# Designing a helical minibinder for ComJ

The target is competence protein J (ComJ) from Pseudomonadota. Its binding site spans strands and loops, where hydrophobic side chains lie among acidic ones.

Target sequence: MENSKNQMVDLLISHNQILVRSRAYSEKLSQWGKENIEQGAVIHKDYVIFDPLPEEAFGANVFLKLTDNFVMDENTQRCIVTPFYINNSNNVEVASAAEQFKINIKFDTSLYDLYYEICEDDEVFYKFTFVPAEIPTVAKYLMDDPWGGEKDKALKLGFL

Starting binder, 63 residues: SEELRESIERLTEQFLYRLRLKIREIVAEAAGPEEAARRIAEAVERYTRVYLDQLAYIIERSQ

Predicted structure:
């Protein structure tokens, strides 16, 4: 059930990208360099792109949550936290290369820890959790994973 | 090539699996047959459009 703090979308994925952004599509911000591909993310202040893994991802349910306390899902296989800035609370989207959905959650502040999880039970699903923050977190993996993530290893920001 | 064939097969399997589940969900949730038919048509159109886009991407990337 959706409410003011939770939302679910059926997101179709194309071009191996899943995005959370507080602005409209930007071709410039959507560019991936070699190091971005290796780390699985392109991280800009208000525009963050993740590799959805595995390679031929077509689509999945995406769960969106606003909370004061992050709790990792028991089915999580990759987890990355990034800083995320919201410029306009009415223009936050979750997207792929093929489509976008407005995030209807009301965001009262401008800076968040954004937690990205790739989860698998019977099927792959994704979670994005927003936690209000006073200072920007260091982008990092929160667990070891089979794609090269190492717990507490930092990710680099920007186009690489 | 063998890698391209395998990628197309995996994508196609995921597409068919997800579409079947979406249709099942619509049938369970719709208020009646007219709503179900409308939502199924929309899902088929939407899912097929993205499938073809991703298929083109896989083919282009393999060259």
């Amino acid at each position: 059930m959706e409410n003011s703090k939770n939302q679910m979308v059926d997101l179709l994925i194309s071009h191996n990208q899943i995005l959370v952004r507080s602005r409209a599509y930007s071709e410039k911000l959507s560019q991936w360099g070699k190091e971005n591909i290796e780390q699985g993310a392109v991280i800009h202040k208000d525009y963050v792109i993740f590799d959805p893994l595995p390679e031929e991802a077509f689509g999945a349910n995406v769960f969106l949550k606003l909370t004061d306390n992050f709790v990792m899902d028991e089915n999580t296989q990759r987890c990355i936290v990034t800083p995320f800035y919201i410029n306009n609370s009415n223009n936050v989207e979750v997207a792929s290369a093929a489509e976008q959905f407005k995030i209807n959650i009301k965001f009262d502040t401008s800076l968040y820890d954004l937690y990205y999880e790739i989860c698998e039970d019977d099927e792959v699903f994704y979670k994005f959790t927003f936690v209000p923050a006073e200072i920007p977190t260091v982008a990092k993996y929160l667990m070891d994973d089979p794609w090269g993530g190492e717990k507490d290893k930092a990710l680099k920001l920007g186009f690489l | 090539s063998e890698e391209l064939r395998e990628s197309i097969e995996r994508l196609t399997e995921q597409f068919l699996y997800r579409l079947r589940l979406k249709i099942r969900e619509i049938v369970a949730e719709a208020a009646g047959p007219e709503e179900a038919a409308r939502r199924i048509a929309e899902a088929v159109e939407r899912y097929t459009r993205v499938y073809l886009d991703q298929l083109a991407y896989i083919i282009e990337r393999s060259q």

The binder meets this site with two helices. Helix 1 brings Leu11, Phe15 and Arg18 against the target's Phe58, while helix 2 sets Arg46, Tyr47 and Val50 on the target's Leu12.

All structures and changes in binding here are computed predictions, unconfirmed by measurement. Every substitution is made in the binder, and each design is compared with its parent, the best design so far.

## Design 1

Is ComJ predicted to be bound less tightly after Phe15 to Met, Tyr47 to Arg and Val50 to Ile?

Result: Yes, far less tightly in the model. All three original residues touch the target's Phe58, and Tyr47 also hydrogen-bonds to its Asp10. No reliable placement emerges for the variant, perhaps because two aromatic rings leave this cluster at once.

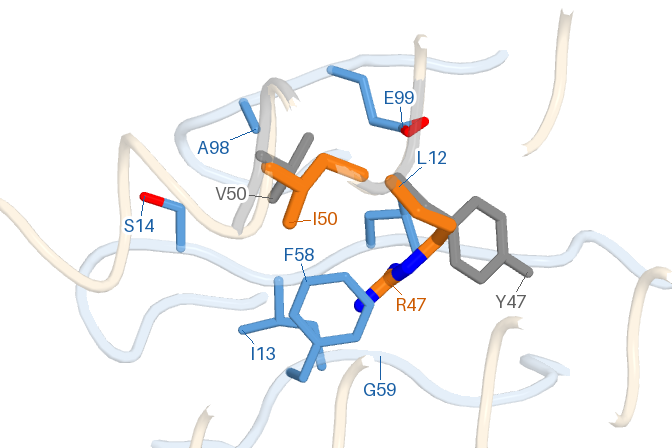
Val50 to Ile and Tyr47 to Arg, overlaid on the parent's pose near target Leu12 and Phe58, with old side chains gray, new ones orange and target residues blue. Dashes in these pictures mark polar contacts in a single prediction; the discussion ignores those that don't recur across predictions.

## Design 2

Do Arg46 to Met and Tyr47 to Leu improve predicted recognition of ComJ?

Result: No, predicted recognition worsens sharply. In the parent, Arg46 forms salt bridges with the target's Asp10 and Glu99. Neither nonpolar replacement can pair with an acid, which may explain why the model finds no convincing fit.

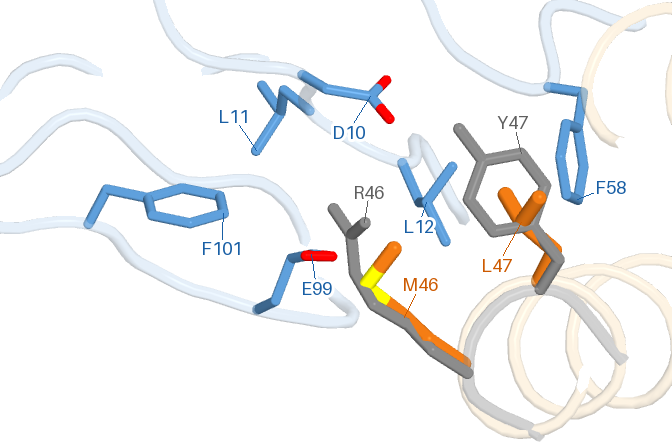
Arg46 to Met and Tyr47 to Leu, overlaid on the parent's pose near target Asp10, Leu12 and Glu99.

## Design 3

With Arg18 to Asp and Tyr57 to Asn, which way does computed binding move?

Result: Steeply downward. Arg18 bridges the target's Asp10 and Glu123, and Tyr57 rests on its His15. The variant's position is uncertain, but an aspartate between those acids would probably be repelled.

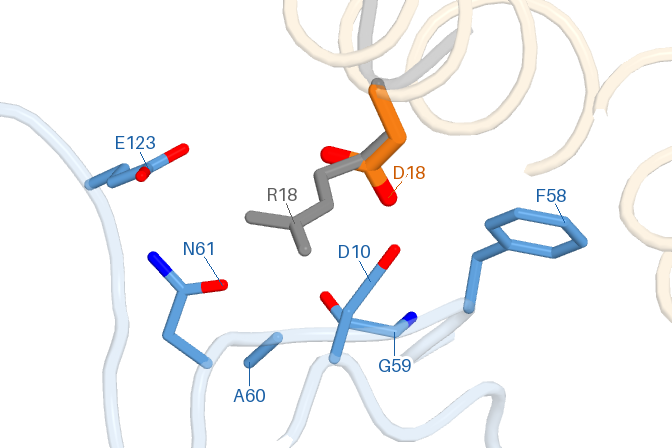
Arg18 to Asp, overlaid on the parent's pose near target Asp10, Phe58 and Glu123.

## Design 4

Are Lys22 to Arg and Tyr57 to Leu expected to improve, impair or maintain binding?

Result: They likely impair it greatly, and no dependable complex emerges. Lys22 only grazes the target's Asp10, and arginine keeps its charge, so losing the Tyr57 ring against the target's His15 is the more plausible cause.

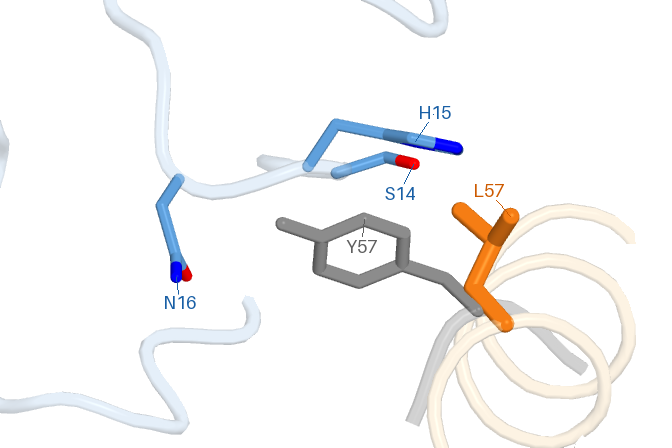
Tyr57 to Leu, overlaid on the parent's pose near target Ser14, His15 and Asn16.

## Design 5

Are Phe15 to Tyr, Tyr17 to Lys and Gln54 to Asn enhancing, neutral or detrimental for predicted affinity?

Result: Enhancing in the model, and this design becomes the parent. Tyr15 keeps a ring on the target's Phe58. Lys17 lies against the target's Glu123, which Tyr17 hardly reached, bringing positive charge near an acid.

The shorter Asn54 moves its hydrogen bond from the target's His15 backbone to the Ile13 backbone and touches the neighbouring Ser14. Binder Gln14 loses its bond to the target's Phe58 backbone. The gain cannot be assigned to any one substitution.

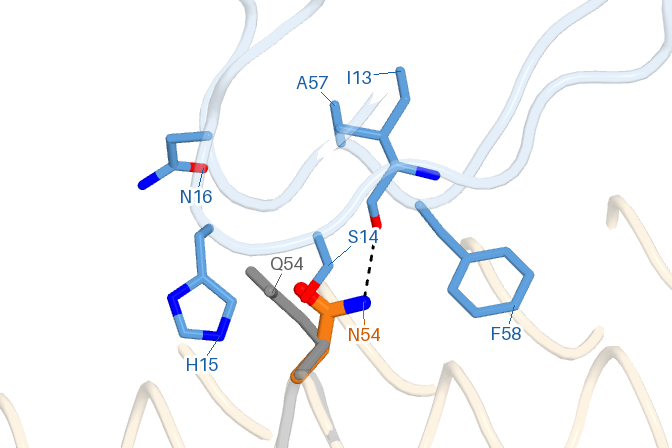
Gln54 to Asn beside target Ile13, Ser14 and His15.

## Design 6

Are Gln14 to Arg and Leu21 to Ser an upgrade?

Result: Yes, a predicted upgrade, and both carry forward. Gln14 has become marginal, whereas the longer Arg14 hydrogen-bonds to the target's Glu55 backbone. Ser21 replaces leucine's packing on the target's Glu123 with a hydrogen bond, and binder Ser7 gains one to the target's Glu56. Hydrogen-bond donors seem to suit these acidic loops.

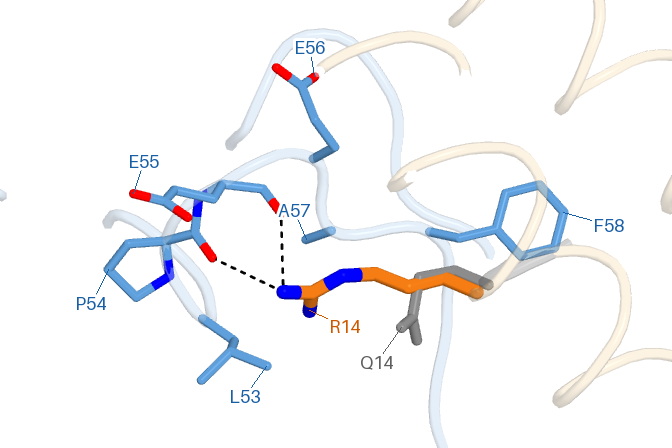
Gln14 to Arg beside target Glu55, Glu56 and Phe58.

## Design 7

Is ComJ predicted to be bound less tightly after Tyr15 to Arg and Arg18 to Met?

Result: Yes, much less tightly in the model, with no trustworthy pose. The target's Phe58 loses an aromatic partner, and methionine cannot reproduce Arg18's salt bridges or its hydrogen bond to the target's Asn61. Net charge is unchanged, suggesting that placement matters.

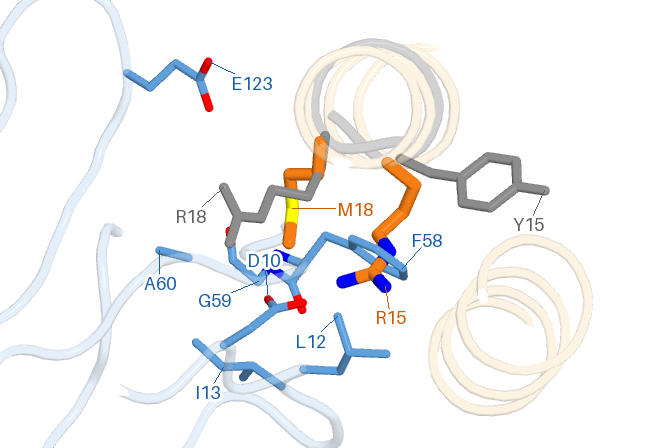
Arg18 to Met and Tyr15 to Arg, overlaid on the parent's pose near target Asp10, Phe58 and Glu123.

## Design 8

Do Arg14 to Gln and Ile58 to Ser improve predicted recognition?

Result: No, predicted recognition is much worse. Gln14 gives up the bond to the target's Glu55 backbone, and the small Ser58 loses isoleucine's packing on the target's Glu56. Both helices thus appear to loosen their hold on the same loop.

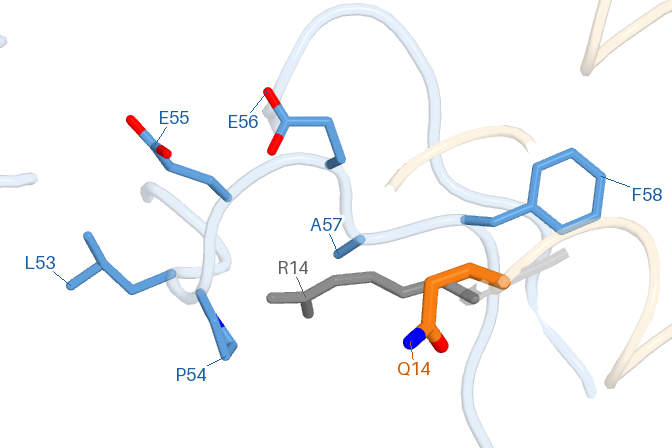
Arg14 to Gln beside target Glu55, Glu56 and Phe58.

## Design 9

With Ser21 to Ile and Lys22 to Glu, which way does computed binding move?

Result: Far downward. Ile21 lacks the hydroxyl that bonds to the target's Glu123. Lys22, which in this parent forms a salt bridge with the target's Asp10, becomes a nearby negative charge, probably turning attraction into repulsion.

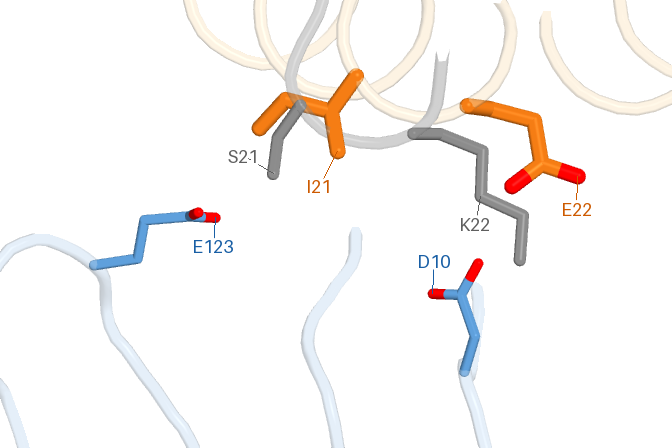
Lys22 to Glu and Ser21 to Ile beside target Asp10 and Glu123.

## Design 10

Are Arg10 to Val and Arg46 to Phe expected to improve, impair or maintain binding?

Result: They likely impair it severely. Val10 still touches the target's Glu56 but forfeits the salt bridge to its Glu55. Phe46 packs against the target's Leu12, Ala98 and Glu99, yet that packing apparently cannot make up for the lost charge pairs.

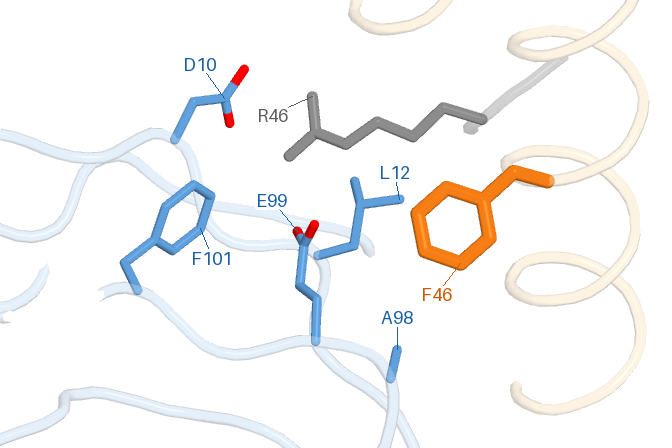
Arg46 to Phe beside target Asp10, Leu12, Ala98 and Glu99.

## Design 11

Are Arg46 to Ala and Val50 to Ile enhancing, neutral or detrimental for predicted affinity?

Result: Strongly detrimental in the model. Ala46 loses arginine's polar bonds and scarcely reaches the target's Leu12. Ile50 retains the target's Leu12 and Phe58 but not its Ala98, and binder Tyr51 comes off that same Phe58. The extra bulk may disturb a close fit, though losing Arg46 could suffice.

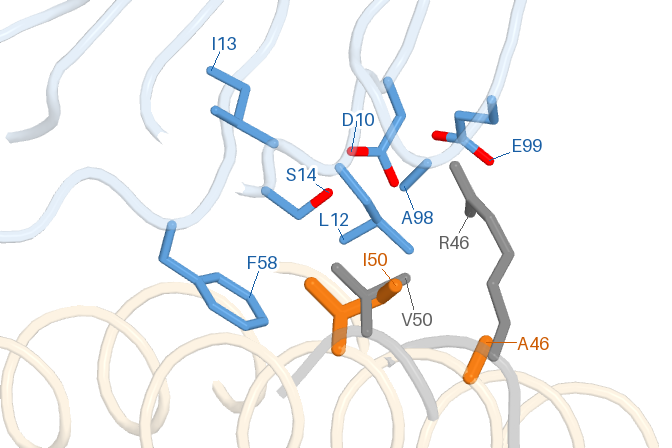
Val50 to Ile and Arg46 to Ala beside target Leu12, Phe58 and Glu99.

## Design 12

Are Arg14 to Ala and Tyr15 to Phe an upgrade?

Result: No, a predicted downgrade. Phe15 still packs on the target's Phe58, but Ala14 cannot bond to its Glu55 backbone. Binder Ser7 and Leu11 also lose contacts, so the shortened residue 14 is the likelier cause.

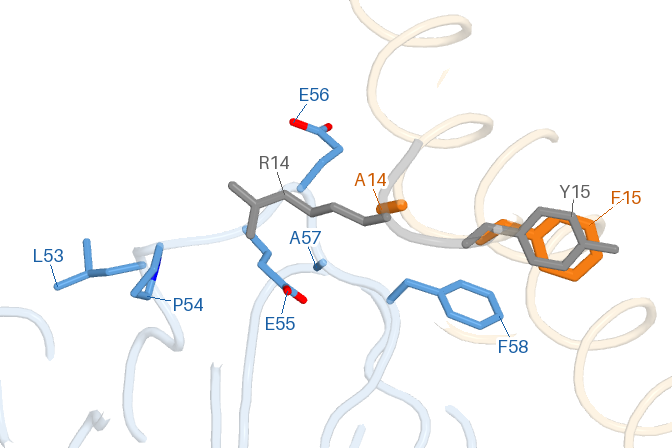
Arg14 to Ala and Tyr15 to Phe beside target Glu55, Glu56 and Phe58.

## Design 13

Is ComJ predicted to be bound less tightly after Arg46 to Tyr and Ile58 to His?

Result: Yes, far less tightly in the model. His58 preserves packing on the target's Glu56. Tyr46 hydrogen-bonds to the target's Glu99 but abandons its Asp10, and a neutral hydroxyl seems a poor replacement for a charge shared between acids.

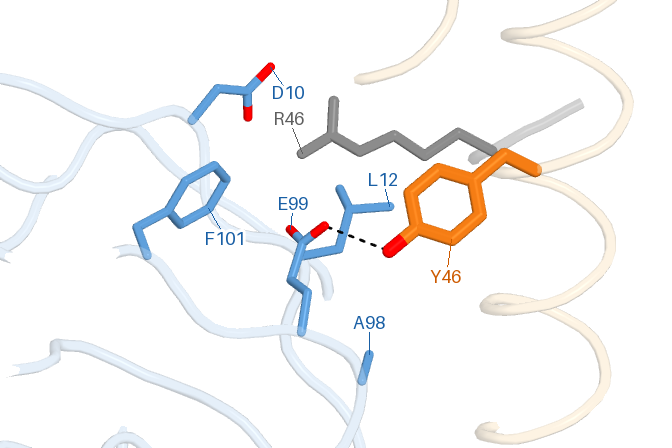
Arg46 to Tyr beside target Asp10, Leu12 and Glu99.

## Design 14

Do Arg46 to Asn and Tyr47 to Arg improve predicted recognition?

Result: No, predicted recognition falls a long way. Arg47 forms a salt bridge with the target's Asp10 and keeps tyrosine's packing partners, but the short Asn46 no longer pairs with the target's Glu99. Moving the charge along by one residue does not appear to preserve its role.

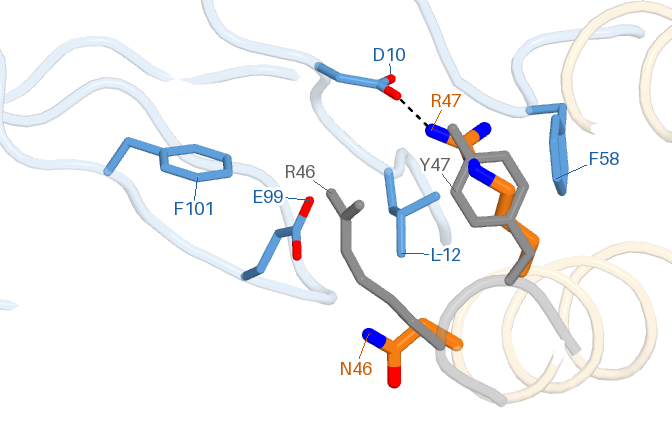
Tyr47 to Arg and Arg46 to Asn beside target Asp10, Phe58 and Glu99.

## Design 15

With Tyr47 to Val and Ile58 to Val, which way does computed binding move?

Result: Sharply downward, and the binder cannot be placed with confidence. Both side chains shrink. Val47 can offer no hydrogen bond to the target's Asp10 and probably cannot span its Leu12 and Phe58 as tyrosine does.

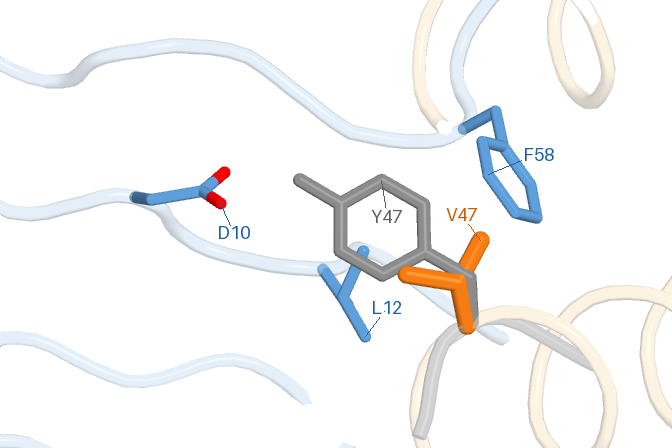
Tyr47 to Val, overlaid on the parent's pose near target Asp10, Leu12 and Phe58.

## Design 16

Are Arg46 to Trp and Ile58 to His expected to improve, impair or maintain binding?

Result: They likely impair it greatly. His58 again touches the target's Glu56, although binder Arg61 loses its salt bridge there. Trp46 reaches the target's Ala98 and hydrogen-bonds to its Glu99, but leaves its Asp10, as does binder Lys22. Bulk again seems unable to replace charge.

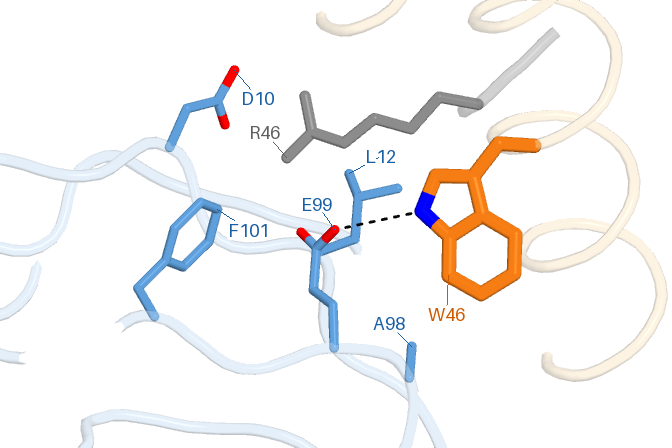
Arg46 to Trp beside target Asp10, Ala98 and Glu99.

## Design 17

Are Arg14 to His and Asn54 to Arg enhancing, neutral or detrimental for predicted affinity?

Result: Highly detrimental in the model. His14 bonds to the target's Glu56 backbone instead of Glu55, and Arg54 keeps asparagine's contacts while adding a bond to the target's Ala57 backbone. Binder Ser7 and Ile58 lose touch with the target's Glu56, but the contacts do not clearly explain so large a drop.

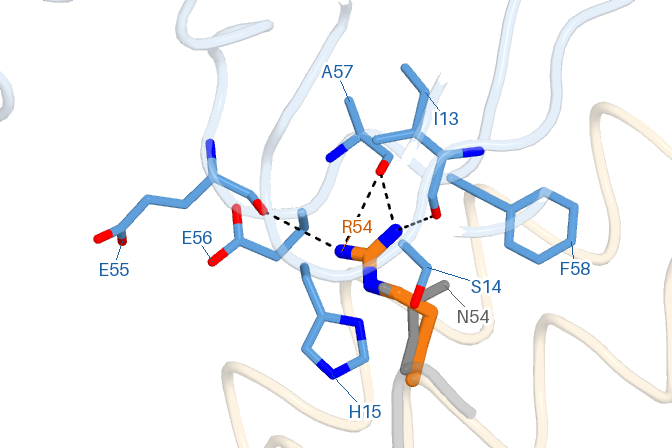
Asn54 to Arg beside target Ile13, Ser14 and Ala57.

## Design 18

Are Glu6 to Arg and Lys22 to Arg an upgrade?

Result: Yes, a predicted upgrade, and both are kept. Arg22 maintains the salt bridge to the target's Asp10. Binder Arg14 gains packing on the target's Pro54 and binder Glu25 bonds to its Asn61, while binder Ser7 leaves its Glu56.

Residue 6 makes no lasting contact before or after, though reversing its charge may help at a distance near this acidic site. Arg22's acceptance here also points toward Tyr57 to Leu as the problem in design 4, although the parents differ.

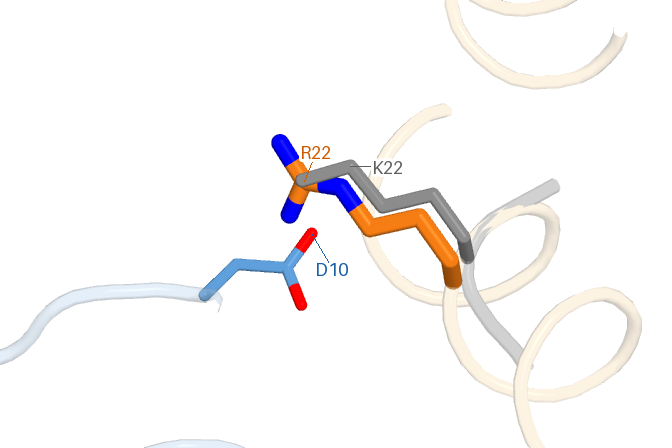
Lys22 to Arg beside target Asp10.

## What ComJ wants from a binder

Design 18 is the best overall. It combines the substitutions of designs 5, 6 and 18 and is predicted to bind far better than the start, with a confidently modelled interface.

Final sequence: SEELRRSIERLTERYLKRLRSRIREIVAEAAGPEEAARRIAEAVERYTRVYLDNLAYIIERSQ

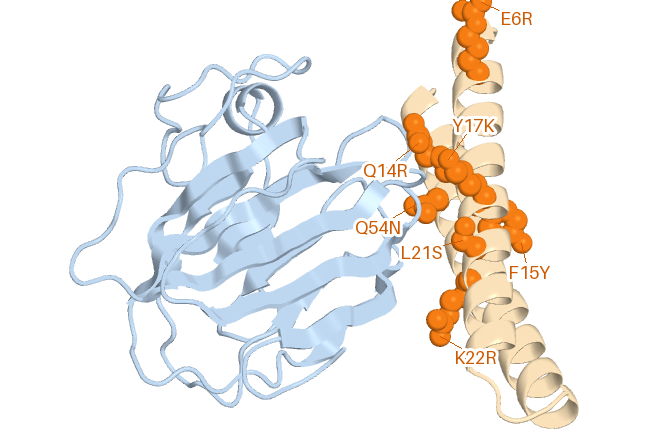
The final complex, with the target pale blue, the binder pale orange and side chains that differ from the start as orange spheres.

Because substitutions always come in groups, advice about single positions is inference. The predictions favor a hydrophobic centre: binder Leu11, Tyr47, Val50, Tyr51 and an aromatic residue 15 on the target's Phe58, with Tyr47 and Val50 also covering its Leu12.

Around that centre, they favor long, positive side chains. Binder Arg18, Arg22 and Arg46 converge on the target's Asp10, and Arg46 also reaches its Glu99. Binder Arg10, Arg14 and Arg61 engage the target's Glu55 and Glu56 loop. Small polar residues suit positions 21 and 54, with serine bonding to the target's Glu123 and asparagine to its Ile13 backbone. At the end of helix 2, Tyr57 and Ile58 supply packing on the target's His15 and Glu56.

The predictions disfavor acids at binder positions 18 and 22, shorter residues at 14, and loss of the ring at 15, 47 or 57. Most consistently, they disfavor replacing Arg46: every design that does so, whether with a small, polar or aromatic residue, fares far worse.